Editing a Minibinder Against an OARD1-like Protein

The target was an OARD1-like ADP-ribose glycohydrolase from Malacalcyonacea, possibly one domain of it: MRKPILNILRCSSLYLRSLCRSHAITSTAQVENTGNFSLEETQGQPWKLFLSPVDTAIAHSVSCDFQMDKGIAKQFLKQYGNFNELIEKGLDFPEGREVGKIGVLQTKERFVYYLITRPKWWDSSTLRAMEQSLHSMQSHCIQNNVKRLAIPRIGAHYDRLEWDKVRGLITDIFQHSNITITAYTHR

The starting design was a helical minibinder of 67 residues: MTLSEETLANLQEFKDTGDWKYFQRAIRLYRKLQAEAEGGSEEDREILAEMYEAFEIVMAAVEEEED

Modelled complex:
């Protein structure tokens, strides 16, 4: 019997349907297409990146200690595990585990990138560290033929970086890559 | 149960228990719905949109409880 579960969710959904209609207009204004590269900013909560199509890689930033207690990092922890569980699942550090590098988890569906942008969970990042981590991710994407990538506004919260500057780094680094990047923005 | 009914059932279990295995199951079912909606009818796309909204409702509730 479908009714009890759907009724609970349907009652709440009428309010959210009205909100969802308003955000679709914003996403198309941010498309940049240089060669086969594009960066699309979409209105939506970052957890929506977990609903990306198959073959879409996903990424977020972490500290080198892999403390994922807040924000989108907590949802990555819930979805894929804490540091010890990630190591058991084959989390790889192609260039070592340090600021300016990446961790990579290959799941059955997609690559999951952990950009290492700060030493400890309480530290701020720098644009240099973010740039270096983005370069490492771009290299891995090219080597592994990753054509779609979904991200939050990397750097905007616990890295304490300006999104406009990080977006510029993403464009500069990926502009000659055959990749579509979707960034989920949330106010 | 239909795919959409199973998706909602797993989202409800995730909301009730906080166990992320139900979220992961709901994602896999949602993917089957995405595949059915590819090139499909408007009804298929509406079902997909309803499931997407169900994810939004459940995630809002779960995030609020964690704070």
């Amino acid at each position: 019997m479908r009714k009890p579960i759907l009724n609970i969710l349907r009652c709440s959904s009428l309010y959210l349907r009205s909100l969802c209609r308003s955000h679709a207009i914003t996403s198309t204004a941010q498309v940049e297409n240089t060669g086969n590269f594009s960066l699309e900013e979409t209105q939506g909560q970052p957890w929506k990146l977990f609903l990306s199509p198959v073959d879409t890689a996903i990424a977020h930033s972490v500290s080198c200690d892999f403390q994922m207690d807040k924000g989108i990092a907590k949802q990555f922890l819930k979805q894929y595990g804490n540091f010890n569980e990630l190591i058991e699942k084959g989390l790889d550090f192609p260039e070592g585990r340090e600021v300016g590098k990446i961790g990579v988890l290959q799941t059955k569906e997609r690559f999951v990138y952990y950009l290492i942008t700060r030493p400890k969970w309480w530290d701020s990042s720098t644009l240099r560290a973010m740039e270096q981590s983005l370069h490492s991710m771009q290299s891995h994407c090219i080597q592994n033929n990753v054509k779609r990538l979904a991200i939050p506004r990397i750097g905007a919260h616990y890295d304490r970086l300006e999104w406009d500057k990080v977006r510029g780094l993403i464009t500069d680094i990926f502009q000659h890559s055959n990749i579509t990047i979707t960034a989920y923005t949330h106010r | 149960m239909t795919l959409s009914e199973e998706t909602l059932a797993n989202l409800q279990e995730f909301k009730d228990t906080g166990d992320w295995k139900y979220f992961q199951r709901a994602i896999r079912l949602y993917r089957k719905l995405q595949a059915e909606a590819e090139g499909g009818s408007e009804e298929d796309r509406e079902i997909l949109a309803e499931m997407y909204e169900a994810f939004e409702i459940v995630m809002a509730a779960v995030e609020e409880e964690e704070d």

The target site comprised helical residues W47, K48, F50, L51, Q75, K78, Q79 and K89, and loop residues Q45, S52 to D55, and K108 to R110. All structures and binding effects here were computed, not measured, and could be mistaken. The starting design could not be placed reliably on the target. Each mutant was made from the running best and compared with it.

The first mutant changed Q to I at position 12, in helix 1. The edit produced essentially unaltered predicted binding. With either the polar amide or the hydrophobic branch, the binder's placement stayed uncertain, leaving no contacts to interpret. The starting design remained the running best.

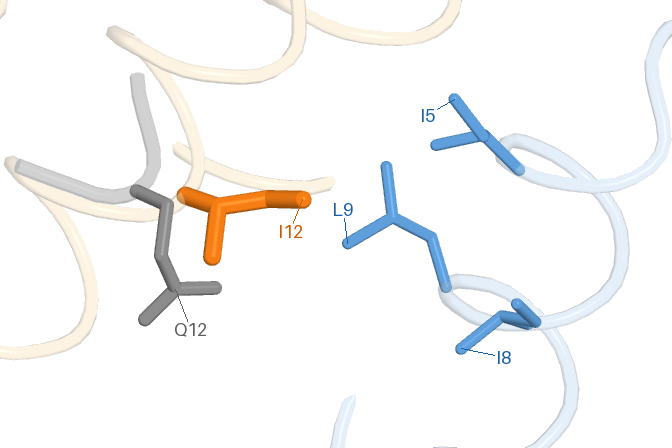
Q to I at position 12 near target I5, I8 and L9, with the old side chain gray, the new one orange and target residues blue. Dashes in these pictures mark polar contacts in a single prediction; the text goes by what most predictions agree on, which may be fewer bonds.

With the running best as the baseline, R to H at position 31, in helix 2, raised predicted affinity. A credible pose appeared, in which binder H31 lay against target V54 and hydrogen-bonded to target R110 and the backbone of target F50. A compact, mostly neutral ring may have suited the neighborhood of R110 better than another positive charge. The edit was kept.

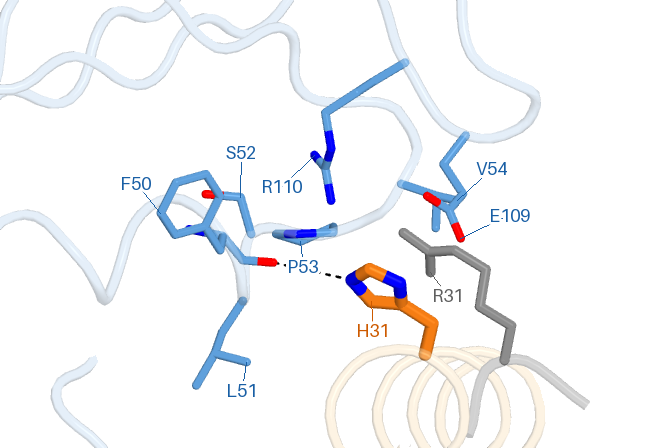
R to H at position 31, with target F50 to V54, E109 and R110.

Three edits came together: D to T at position 16 in helix 1, and L to Y at position 48 and F to Y at position 55 in helix 3. They left the design a weaker binder in the prediction and were dropped. Binder D16 had made no lasting contact, L48 had grazed target I25, and F55 had rested on target W47 and L51. The pose became unreliable. A hydroxyl might have suited that hydrophobic patch poorly, but no single edit could be blamed.

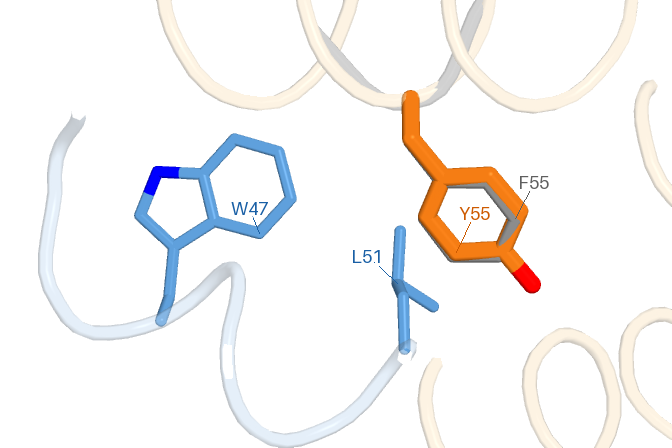
F to Y at position 55, laid onto the earlier pose, with target W47 and L51.

The binder bearing E to D at position 65, late in helix 3, was predicted to stick about as well as the running best. The pose moved, but neither acid held on to the target, so shortening the side chain apparently mattered little. The edit was not kept.

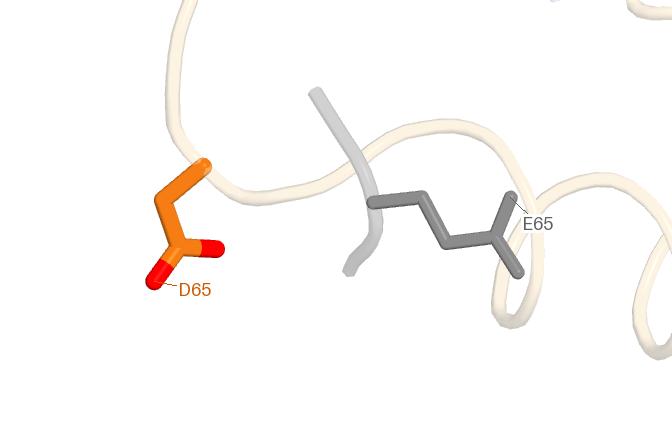
E to D at position 65, with the old binder laid onto the new pose and no target residue close enough to draw.

The mutant with W to R at position 20, in helix 2, was computed to be a roughly equivalent binder. Binder W20 had lain against target Q75 and K78, whereas arginine found no stable partner. As the pose shifted, other contacts were lost, while binder E5 and L8 reached the target's N-terminus, perhaps compensating. Tryptophan stayed.

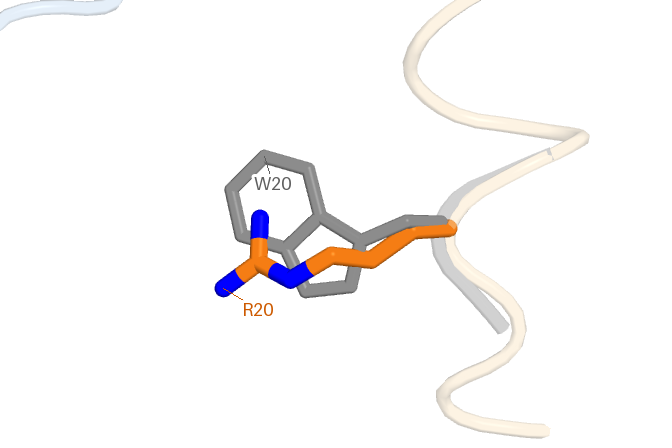
W to R at position 20, with the old binder laid onto the new pose and no target residue within drawing range.

Changing M to L at position 59, in helix 3, produced weaker predicted binding. Binder M59 had rested on target W47, and with leucine the pose was no longer dependable. Flexible, unbranched methionine plausibly fitted the indole ring in a way that branched leucine could not. The edit was discarded.

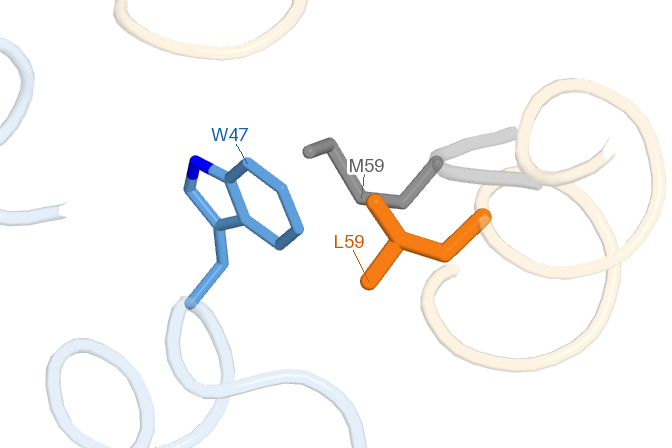
M to L at position 59, with target W47.

Replacing K with L at position 15, in helix 1, kept modelled affinity near baseline. The lysine had only brushed target L9, and leucine made no persistent contact. In a shifted pose, binder F23, Q24 and I27 gained packing while W20, H31 and E56 lost contacts, apparently an even trade. The running best stood.

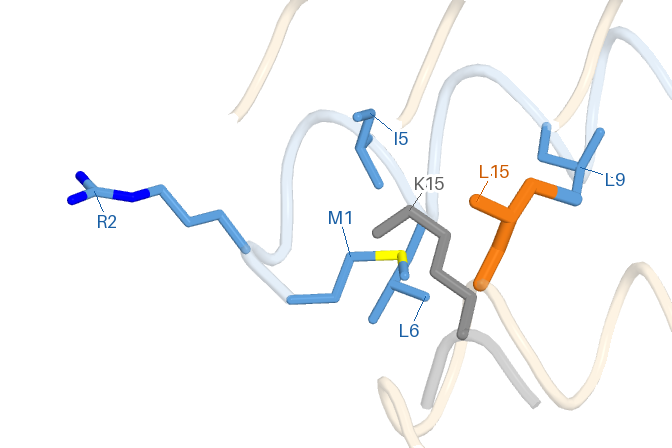
K to L at position 15, with target M1, R2, I5, L6 and L9.

Changing Q to R at position 24, in helix 2, left the design a far stronger binder by prediction. Both residues hydrogen-bonded to the backbone of target K78, but the longer arginine also lay along target Q79. The pose adjusted, bringing binder L8 onto target L9, so the gain may have reflected the whole arrangement as much as the side chain. This became the running best.

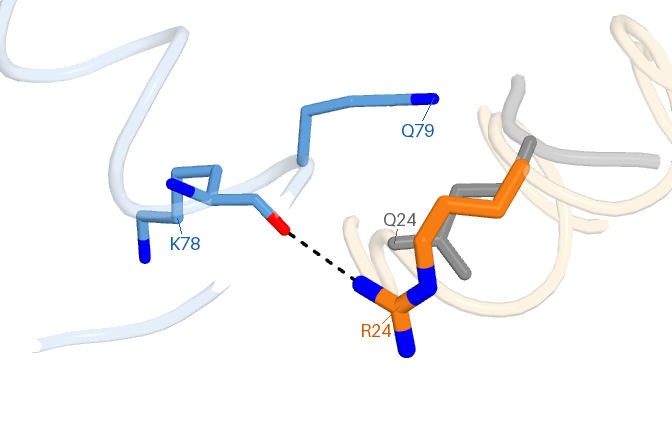
Q to R at position 24, with target K78 and Q79.

The binder bearing L to K at position 8, in helix 1, was expected to stick worse than the running best. Leucine's contact with target L9 vanished and the pose moved. A charged side chain was probably a poor partner for that hydrophobic residue, and leucine was retained.

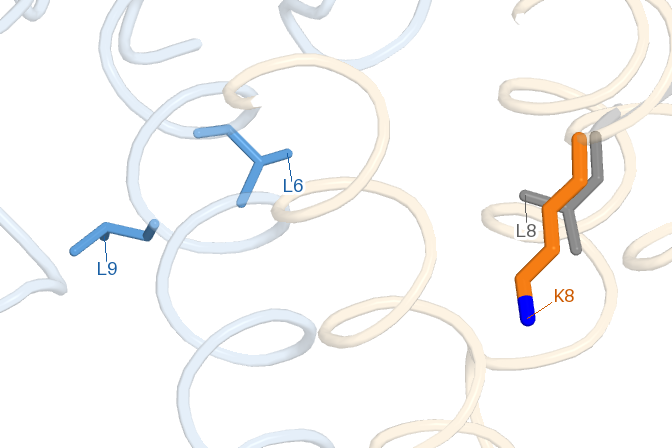
L to K at position 8, with target L6 and L9.

Another mutant combined E to A at position 13 in helix 1, A to R at position 35 in helix 2, and E to Q at position 63 in helix 3. It was a stronger predicted binder, and all three edits were carried forward. Position 13 stayed off the target, and position 63 still skimmed target Q45, W47 and Q75. Binder R35 reached target V54, which alanine had not, and in the shifted pose binder W20 hydrogen-bonded to target Q79. The credit could not be divided among the edits.

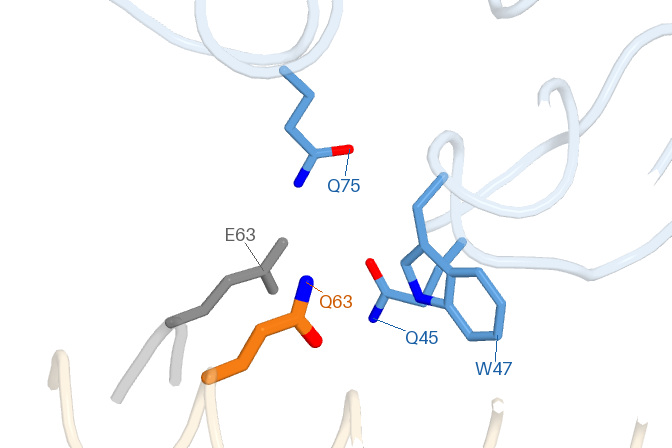
E to Q at position 63, with target Q45, W47 and Q75.

Changing I to T at position 27, in helix 2, produced tighter predicted binding. Isoleucine had rested on target F50 and L51. Threonine kept L51 and added a hydrogen bond to target Q79, while binder F23 settled against target F50 and Q79 as the pose moved. Offering both a methyl and a hydroxyl, threonine seemed suited to this border between hydrophobic and polar surface. It was kept.

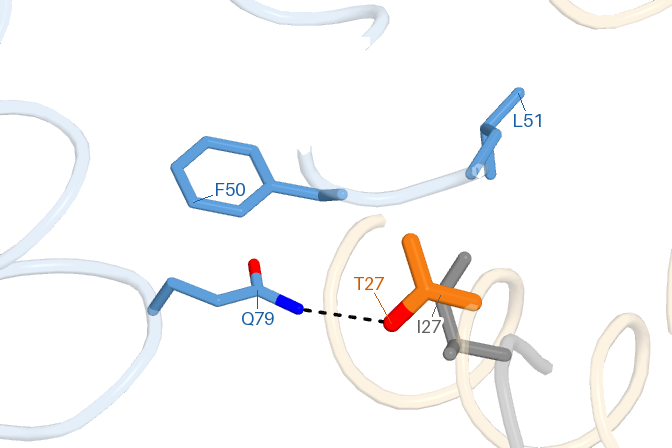
I to T at position 27, with target F50, L51 and Q79.

Replacing F with A at position 55, in helix 3, raised computed affinity. Alanine still touched target W47 but gave up target L51. Binder W20 and T27 took over target F50 from binder F23, and binder H31 lost its bond to the F50 backbone. Removing bulk may have let the helices seat more comfortably, though the contacts alone did not explain the gain. The edit was adopted.

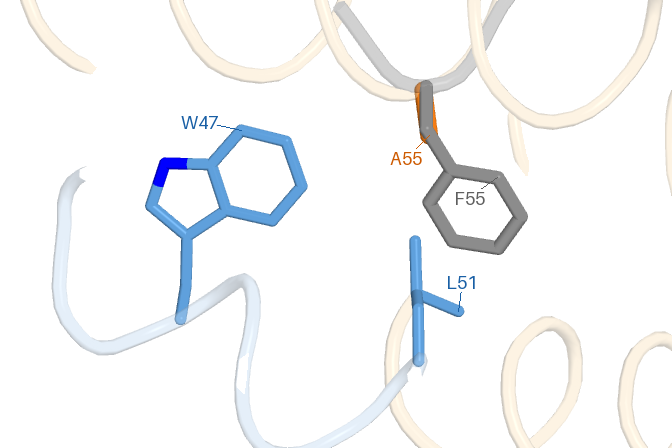
F to A at position 55, with target W47 and L51 and the old binder laid onto the new pose.

Changing Q to M at position 34, in helix 2, left the design a weaker predicted binder. Glutamine had hydrogen-bonded to the backbone of target S52 and leaned on target V54. Methionine lay against target P53 and V54 but could not donate that bond, and new hydrogen bonds from binder H31 apparently did not compensate. Glutamine stayed.

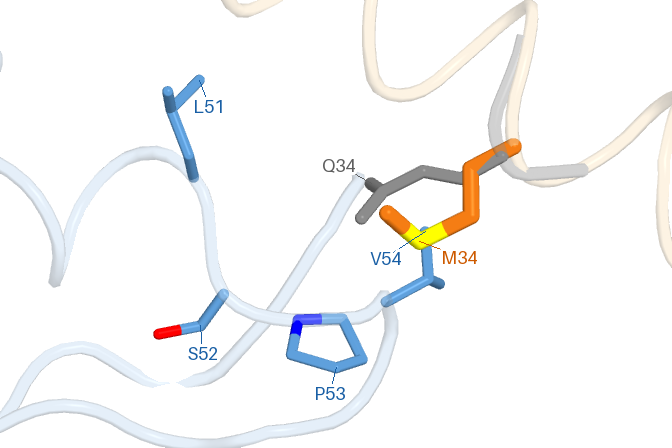
Q to M at position 34, with target L51 to V54 and the old binder laid onto the new pose.

The binder bearing the reversal R to Q at position 24 was predicted to stick about as well as the running best. Glutamine still lay along target Q79 and bonded to its backbone in place of that of target K78. Arginine's earlier advantage thus seemed to depend on its surroundings, which had since changed. Arginine was nevertheless retained.

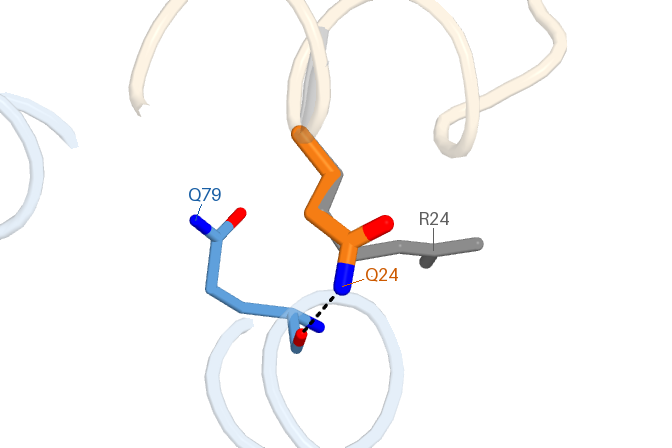
R to Q at position 24, with target Q79 and the old binder laid onto the new pose.

A further mutant combined Q to R at position 34 and E to W at position 38, in helix 2, with E to D at position 56, in helix 3. It was a far weaker binder in the model and was dropped. Binder R34 lost the bond to target S52 and only grazed target L51 and P53. Binder W38 removed a like-charge pairing with target D55 but found no partner. The shorter binder D56 kept target W47 but lost the salt bridge to target K48. The pose shifted, and any of the edits could have contributed.

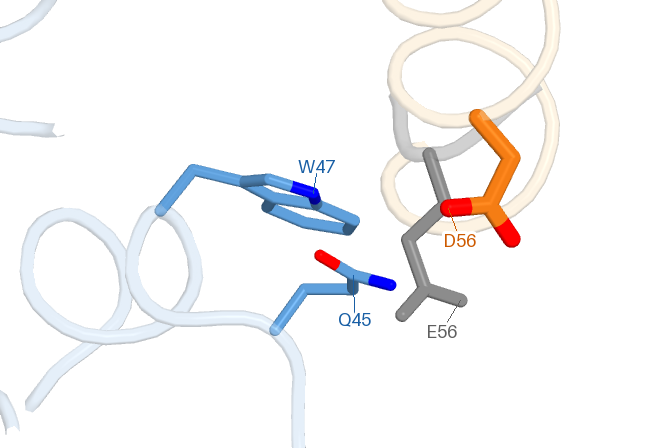
E to D at position 56, with target Q45 and W47 and the old binder laid onto the new pose.

On its own, Q to K at position 34 produced far weaker predicted binding. Like arginine, lysine lost the bond to target S52 and scarcely reached target L51 and P53. The pose moved, taking binder R35 off target V54. This loop appeared to prefer a neutral amide to a long, charged side chain, and the edit was rejected.

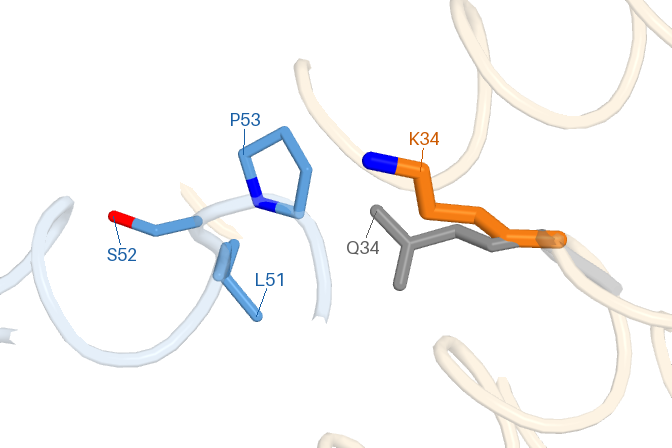
Q to K at position 34, with target L51, S52 and P53 and the old binder laid onto the new pose.

Replacing R with D at position 24 greatly lowered predicted affinity. Aspartate hydrogen-bonded to target Q79 but lost the packing and the backbone bond. In the shifted pose, binder W20 and T27 lost their bonds to target Q79, and binder Q34 its bond to target S52. Unlike arginine or glutamine, a short acid cannot donate a hydrogen bond to a backbone carbonyl, a likely reason for the loss. The edit was discarded.

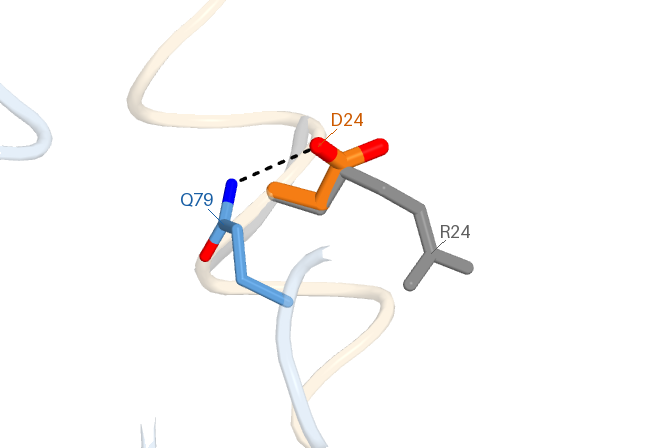
R to D at position 24, with target Q79 and the old binder laid onto the new pose.

The best design overall carried A13, R24, T27, H31, R35, A55 and Q63, had a confidently modelled interface, and was predicted to bind far better than the start: MTLSEETLANLQAFKDTGDWKYFRRATRLYHKLQREAEGGSEEDREILAEMYEAAEIVMAAVQEEED

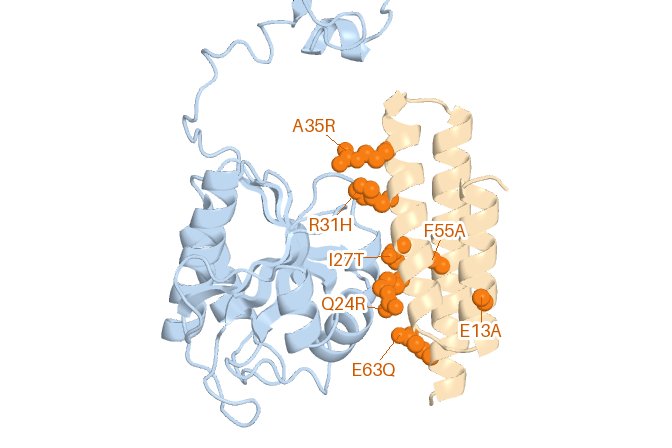
The final complex, with the target pale blue, the binder pale orange and side chains that differ from the start as orange spheres.

The predictions favored an interface built from binder helices 2 and 3, with hydrophobic packing bordered by hydrogen bonds. Target W47 was covered by binder F23, A55, E56 and M59, with a small side chain preferred at 55 and methionine over leucine at 59. Target F50 and L51 were covered by binder W20, T27, Y30 and Y52 between them. Near target K78 and Q79, the models favored threonine at binder position 27 and a long hydrogen-bond donor, arginine or glutamine, at 24. Along the target loop from S52 to D55, they favored histidine at binder position 31 and glutamine at 34. Salt bridges joined binder R35 to target D55 and binder E56 to target K48, although neither was tested alone.

The predictions argued against aspartate at binder position 24, methionine or a positive charge at 34, leucine at 59 and, in an earlier pose, lysine at 8. Like charges remained close between binder R28 and target K89, and between binder E38 and target D55, and whether relieving them would help was left unsettled.